The starting design is a 68-residue minibinder modeled against prephenate dehydratase from Enterococcus.

Target sequence: MILGTLGNELSQLTCSMHIAKELSTDDELKGFSSFERAIESLKKNTIQKVLIPGAYPDINKFIMDNDLEVYKSFVEKIPSLVFASNSKKPKECSELFLHKATKNLVTDIPSISSVTKLTYVDSNEEACEKLIMNNQDQSFTACITNSLCAEYFNLKIHTILREGISMPGAIFKIKENNK

Starting binder sequence: NSYDNFFDEQAERTLLQLLIKPAKTKSDAELEEQVREIFGKEPLYERFGVDPNDPESIKRFVAFLRSQ

Computed backbone of the complex, before any changes:
């Protein structure tokens, strides 16, 4: 069976895809550009299940969809949020790459100050990519990302900013009588 | 699209909806197993009043879900 969820080109680094891997041992996993596109594929019978995290703001339209039922409800841990860089030790940070949703964590990082440029990105993965692409000779640059991204890009984790994060959600399927 | 600040009041309401929907069609055994699995892995019982180690607590919660 195919289990769809939100995923990018790397398809393995979103928290939705991480949860899908934790919950499924036998399904083929498929990433989509949106949950809506994954549900479209489900309704066309090209995939059999879709994982949607409860934090998705528009999840109610799927909960209320009479063509869908809940295959499984869950609460699962997601990767920690971390402060990471290419450097062995942090210094005064010249530029920090982060998603805007993690901005409130900046106050927990000693090497961030009023002179630090905050550069907002669209994902934890992009924070790492931007950091690597903007390689520096003379300055310390860093990112806020998740621990899976940091490991994948071989970044040094300096501070664990948030851990023990639980995500509620569900795996949806088509109702049996709609075949 | 990281959504990194979970288990506020909205997340609790969403989890309840995700449990209520299958309560309309699933058996008591299936719902009790799901409830035990969720609350056994995550210490949410103070938020929802569900003790995953007490079968009667689980049965009361399943009855609550069905009544919604």
């Amino acid at each position: 069976m195919i289990l769809g969820t939100l995923g990018n080109e790397l398809s393995q680094l979103t928290c939705s895809m991480h949860i899908a891997k934790e919950l499924s041992t036998d399904d083929e996993l498929k990433g989509f550009s949106s949950f809506e596109r994954a549900i479209e594929s489900l309704k066309k019978n090209t995939i059999q299940k879709v994982l949607i995290p409860g934090a998705y703001p528009d999840i109610n339209k799927f909960i209320m969809d009479n063509d869908l039922e809940v295959y499984k409800s869950f609460v699962e841990k997601i990767p920690s949020l971390v402060f990471a860089s290419n450097s062995k030790k942090p210094k005064e940070c010249s530029e920090l790459f982060l998603h805007k949703a993690t901005k409130n964590l900046v106050t927990d990082i000693p090497s961030i100050s009023s002179v630090t440029k905050l550069t907002y990105v669209d994902s934890n993965e992009e924070a790492c990519e931007k950091l690597i692409m903007n390689n520096q000779d003379q300055s310390f640059t860093a990112c806020i990302t998740n621990s899976l991204c940091a490991e994948y890009f071989n970044l040094k984790i300096h501070t664990i900013l948030r851990e023990g994060i639980s995500m509620p959600g569900a795996i949806f399927k088509i109702k049996e009588n709609n075949k | 699209n990281s959504y990194d600040n979970f288990f506020d009041e909205q997340a609790e309401r969403t989890l309840l909806q995700l449990l209520i929907k299958p309560a309309k069609t699933k058996s008591d055994a299936e719902l009790e197993e799901q409830v035990r699995e969720i609350f056994g892995k995550e210490p949410l019982y103070e938020r929802f009043g569900v003790d995953p180690n007490d079968p009667e607590s689980i049965k009361r919660f399943v009855a609550f879900l069905r009544s919604q």

The binder's first helix lays Thr14, Leu15 and Leu18 across a largely nonpolar target surface that includes Ile59, Ile63, Val75 and Pro168. Its second helix and the following loop run along the target strand from Lys72 to Lys77, forming salt bridges, while Phe6 and Phe7 in its N-terminal loop settle around target Ser166. All complexes described here are computed models, and the binding outcomes are predictions drawn from them, not measurements. Each variant is compared with its parent, the best design up to that point.

The first variant is Asn1Phe + Lys41Pro. Binder Asn1 only grazes the target, while Lys41, in the second helix, forms a salt bridge with target Glu76. The pair is predicted to diminish binding. Phe1 remains peripheral, Pro41 makes no lasting contact, and the bridge from binder Glu37 to target Lys72 also disappears. Proline removes a charge and may distort the helix.

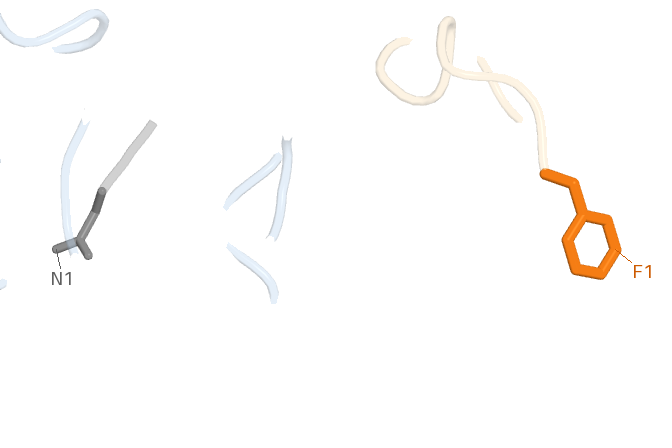
Asn1Phe, with the old binder laid onto the new pose, shows the old side chain in gray and the new in orange, while target residues, blue elsewhere, are too distant to draw. Throughout, dashed lines are the polar contacts of just the one model drawn; the description keeps to bonds found in a majority of the models.

Phe6His + Thr14Phe changes a loop residue lying against target Ala55, Ile78, Ser166 and Met167, and a helix residue touching Gly54 and Ile59. This variant is expected to be a much weaker binder. It cannot be placed reliably on the target, so its contacts offer no explanation.

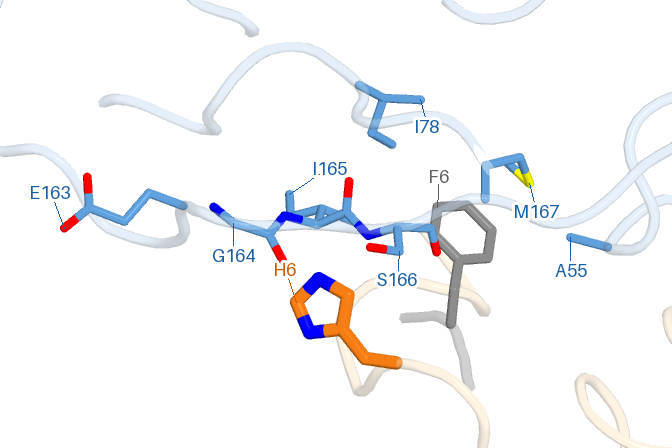
Phe6His is laid onto the parent's pose, near target Ala55, Ile78, Ser166 and Met167.

Leu15Phe + Pro22Gln alters the first helix, where Leu15 rests on target Val75 and Pro168, and Pro22 on Val70. It is predicted to boost binding and becomes the parent. Phe15 keeps the same partners, while Gln22 adds contact with target Lys72 and hydrogen bonds to Ser73 and the Tyr71 backbone. Binder Leu18 gains target Phe172 but loses a backbone hydrogen bond to Ser73. Glutamine's amide probably suits the strand's polar groups, and phenylalanine may fill its site better, though their contributions cannot be separated.

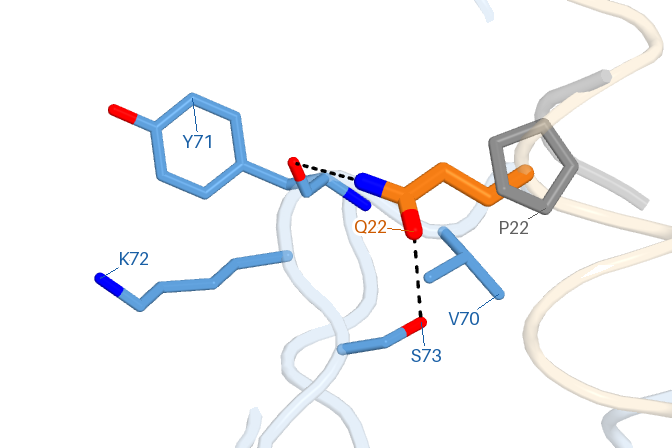
Pro22Gln appears beside target Val70, Tyr71, Lys72 and Ser73.

Next comes Tyr3Phe + Gln34Thr. In this parent, loop residue Tyr3 touches target Asn104, Leu105 and Arg162, while Gln34 in the second helix meets Lys72 and bonds to the Ser73 backbone. The combination is predicted to be advantageous, and both changes are carried forward. Phe3 has no persistent partner and Thr34 simply touches Ser73, so local contacts do not explain the gain. It may be indirect: binder Thr14 now bonds to the target Gly54 backbone, and Leu18 recovers its bond to Ser73, although Gln22 loses its bond to Tyr71.

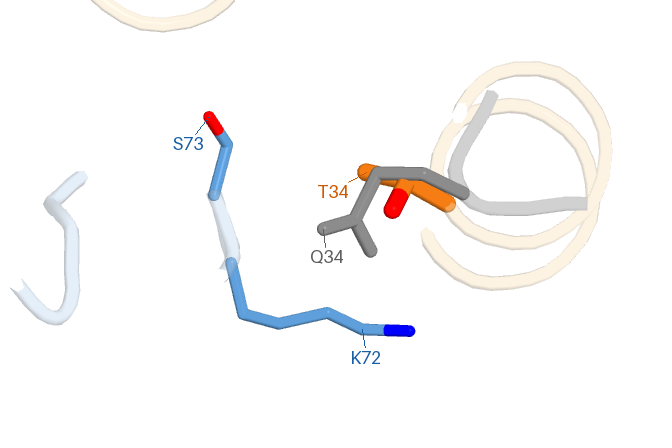
Gln34Thr is shown with target Lys72 and Ser73.

In Phe7Tyr + Leu18His, the outgoing Phe7 nestles among target Ala55, Ile78, Ile165 and Met167, and Leu18 among Ile59, Ile63, Gly169, Ala170 and Phe172. The changes are predicted to be highly damaging. Tyr7 preserves its contacts, whereas His18 loses Ile59 and Phe172 and adds hydrogen bonds to Ser73 and the Gly169 backbone. New polar bonds probably cannot repay lost packing in such a hydrophobic site.

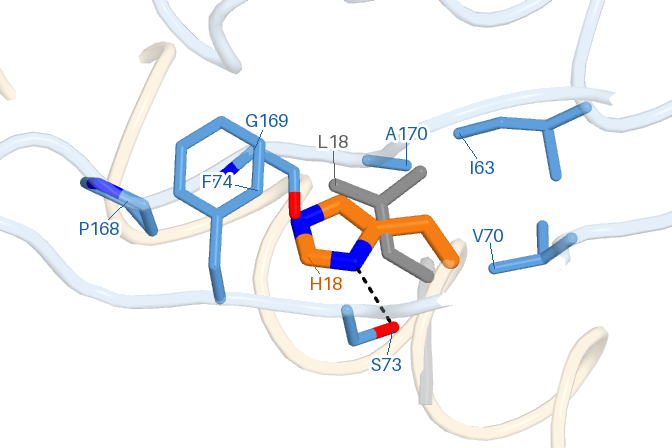
Leu18His sits among target Ile63, Ser73, Gly169 and Ala170.

Thr14Leu + Lys41Arg replaces the threonine bonded to target Gly54 and the lysine paired with Glu76. A much weaker binder is expected. Arg41 retains the salt bridge, and Leu14 still touches Gly54 and Ile59 but lacks the hydroxyl for the hydrogen bond. Binder Asn5 also loses its bonds to target Arg162, Glu163 and Gly164. Together with Thr14Phe, this suggests that position 14 has little room for bulk.

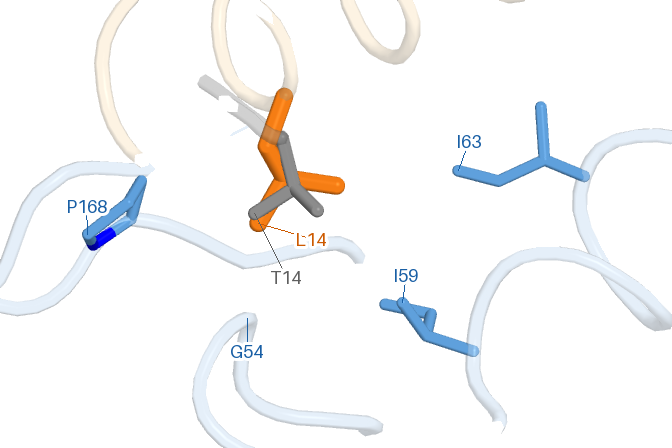
Thr14Leu is drawn with target Gly54, Ile59, Ile63 and Pro168.

Asp8Ser + Leu19Phe involves a loop residue that brushes target Ala55 and a first-helix residue resting on Ser73. The prediction is diminished binding. Ser8 stays marginal, Phe19 finds no stable contact, and neighboring Leu18 loses target Ile59, Phe172 and its bond to Ser73. The ring may disturb how the helix seats.

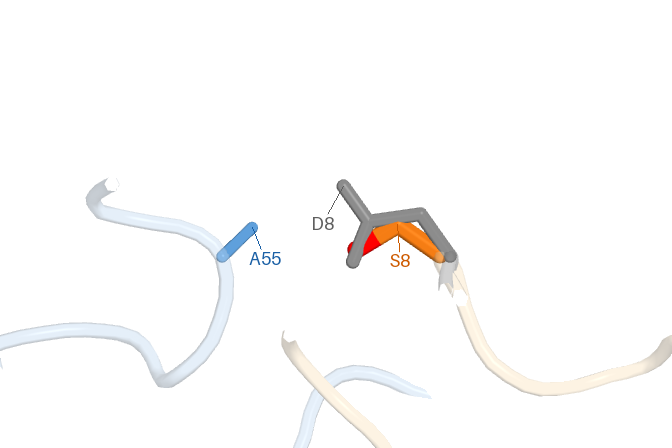
Asp8Ser appears near target Ala55.

Asn5Phe + Lys41Tyr exchanges the loop asparagine that bonds to target Arg162 and the backbones of Glu163, Gly164 and Ser166, along with the lysine facing Glu76. This variant is expected to be a weaker binder. Phe5 moves onto target Pro168 and Tyr41 onto Val75 and Lys77, while binder Glu42 loses its bridge to Lys77. Aromatic packing seems a poor substitute for these polar links.

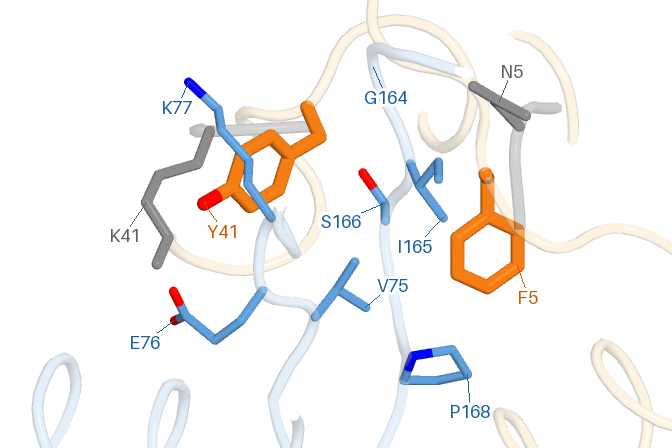
Asn5Phe + Lys41Tyr is shown with target Val75, Glu76, Lys77, Gly164, Ser166 and Pro168.

Asp8Tyr + Leu18Met revisits the aspartate skimming target Ala55 and the leucine in the hydrophobic site around Ile63. It is predicted to diminish binding sharply. Tyr8 hardly reaches the target, and Met18 loses Ile59, Phe172 and the bond to Ser73. The binder's loop gains other contacts but sheds Asn5 hydrogen bonds. Since methionine is also nonpolar, leucine's branched shape may matter as well as its hydrophobicity.

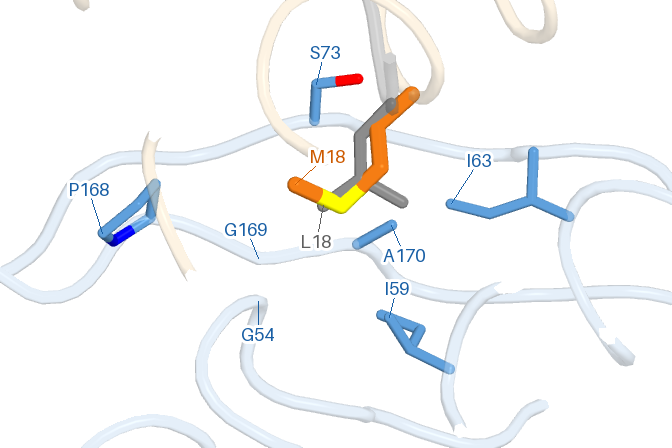
Leu18Met is drawn among target Ile59, Ile63, Gly169 and Ala170.

Lys21Leu + Gln22Tyr changes adjacent first-helix residues. Lys21 bonds to the backbones of target Ile63, Asp65 and Leu68, and Gln22 bonds to Ser73. The pair is predicted to be damaging. Leu21 keeps only packing against Ile63 and Val70, and Tyr22 lies along Val70 to Ser73 without hydrogen bonds. Lysine probably fits because its long chain packs while its charged tip reaches backbone carbonyls.

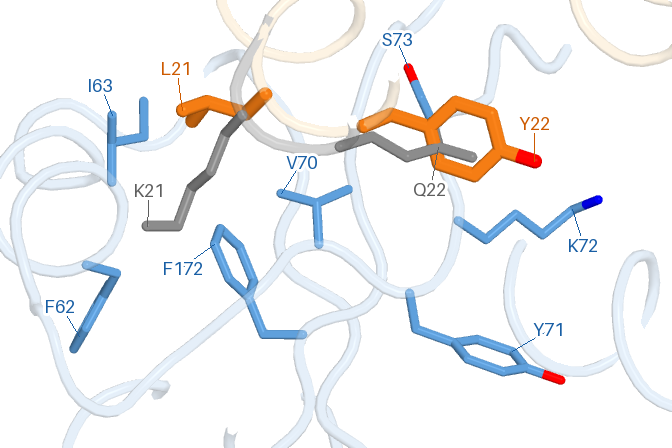
Lys21Leu + Gln22Tyr appears with target Ile63, Val70 to Ser73, and Phe172.

In Phe15Met + Leu19Lys, the original phenylalanine covers target Val75 and Pro168, and the leucine touches Ser73. The result is expected to be a far weaker binder. Met15 adds target Phe74 and Lys19 bonds to Ser73, but the binder shifts and Asn5 loses hydrogen bonds. Local gains may thus come at the expense of the overall fit.

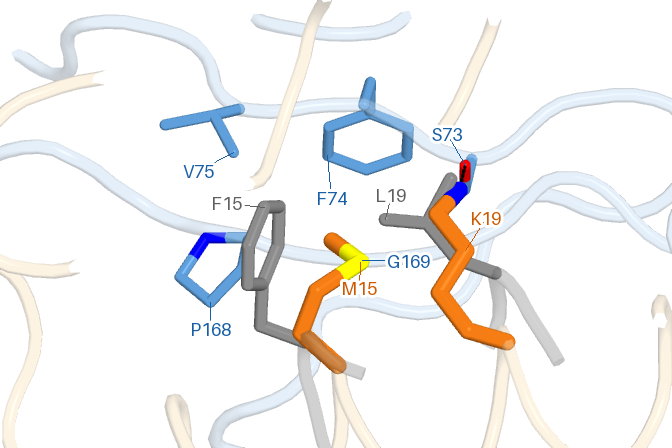
Phe15Met + Leu19Lys is shown beside target Ser73, Phe74, Val75 and Pro168.

Phe7Trp + Ile38Tyr enlarges the loop residue lodged by target Ile78 and Met167, and a second-helix residue lying on Phe74 and Val75. Binding is predicted to diminish greatly. Trp7 relocates to target Val75 and Pro168, giving up backbone bonds to Arg162 and Ser166. Tyr38 bonds to the strand's backbone but leaves Val75. Tryptophan may be too large for a site where phenylalanine and tyrosine both fit.

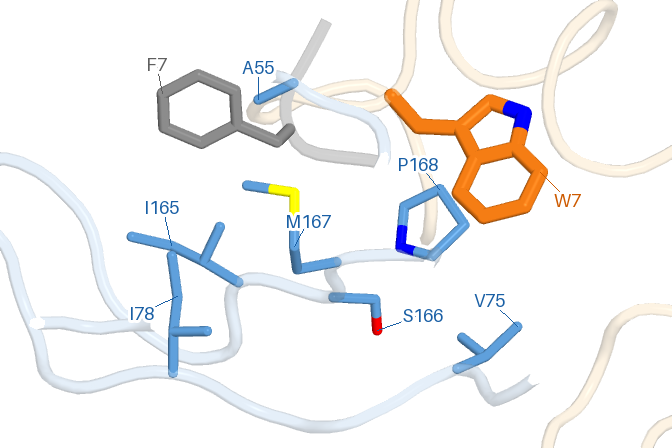
Phe7Trp is drawn with target Ala55, Val75, Ile78, Met167 and Pro168.

Phe6Gln + Ile38Ser puts polar residues where Phe6 meets target Ser166 and Pro168, and Ile38 meets Phe74 and Val75. These changes are predicted to be severely damaging. Gln6 holds no consistent contact, Ser38 scarcely reaches Val75, and the binder moves. Lost hydrophobic packing is the likely cause.

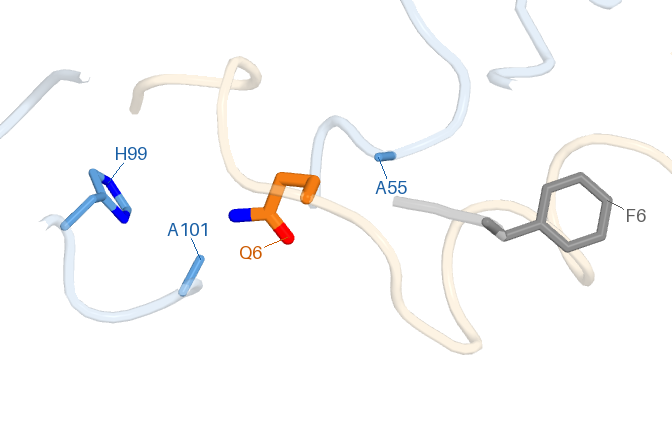
Phe6Gln, with the old binder laid onto the new pose, appears near target Ala55, His99 and Ala101.

Leu19Thr + Glu33Asp shortens the leucine on target Ser73 and a second-helix glutamate that just reaches Lys72. A weaker binder is expected. Thr19 bonds to Ser73 and Asp33 has no regular partner, while the binder repositions and Asn5 again loses bonds. As with Leu19Lys, a new bond to Ser73 does not appear to offset the altered seating.

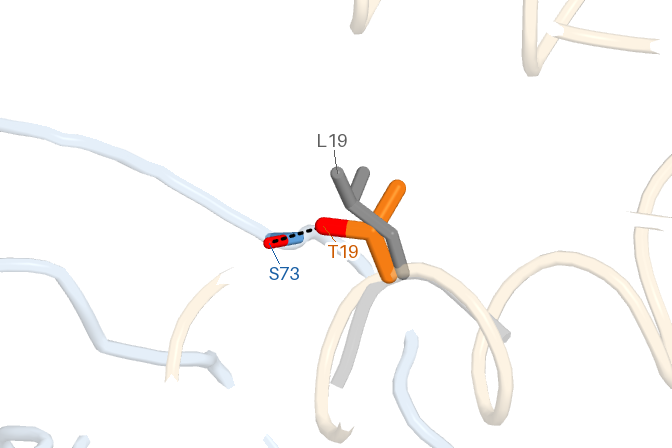
Leu19Thr is shown next to target Ser73.

Ala11Trp + Gln22Trp places two tryptophans in the first helix, where Ala11 sits against target Ala55 and Pro168, and Gln22 touches target Val70 and Lys72 and bonds to Ser73. The pair is predicted to diminish binding substantially. Trp11 leaves Ala55 to lie on target Val75, Ser166 and Pro168, bonding to the Ser166 backbone, while Trp22 rests on Val70, Lys72 and Ser73 without hydrogen bonds. The binder shifts, and its Asn5 loses bonds to target Arg162, Glu163 and Gly164. The large rings probably cannot be accommodated unless the helix moves, and glutamine's lost bonds may add to the cost.

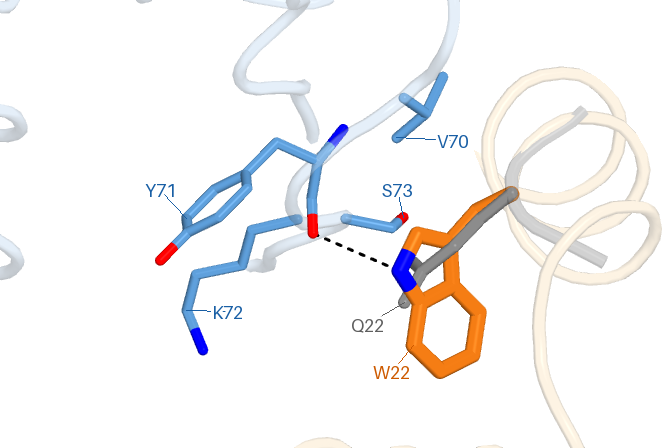
Gln22Trp is drawn beside target Val70, Tyr71, Lys72 and Ser73.

The best design overall carries Tyr3Phe + Leu15Phe + Pro22Gln + Gln34Thr. Its interface is modeled with confidence, and it is expected to be a much stronger binder than the starting design.

Final binder sequence: NSFDNFFDEQAERTFLQLLIKQAKTKSDAELEETVREIFGKEPLYERFGVDPNDPESIKRFVAFLRSQ

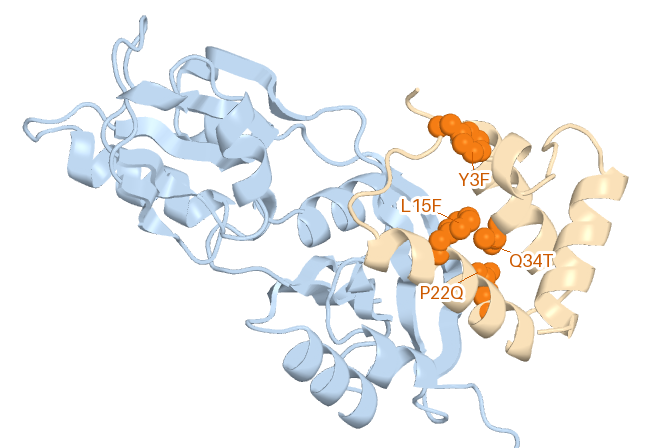
The whole final complex shows the target in pale blue and the binder in pale orange, with side chains that differ from the start as orange spheres.

For this target, the predictions favor a closely fitted hydrophobic center. Binder Leu18 sits among target Ile59, Ile63 and Phe172, Phe15 covers Val75 and Pro168, and Ile38 lies on Phe74 and Val75. In the binder's loop, Phe6 rests on target Pro168, and Phe7 against Ile78 and Met167.

Around that center, they favor polar side chains that reach the target's backbone: binder Asn5 at Glu163 and Gly164, a small Thr14 at Gly54, Lys21 at Ile63, Asp65 and Leu68, and Gln22 at Ser73. Binder Glu37, Lys41 and Glu42 complement the charges of target Lys72, Glu76 and Lys77.

Because the changes came in pairs, lessons about single positions remain inferences. The predictions argue against replacing the binder's leucines at 18 and 19, adding bulk at 11 or 14, making 6 or 38 polar, or trading hydrogen bonds at 5, 21 and 22 for packing alone. A new contact seems worth little if the binder shifts and its N-terminal loop loses its hold.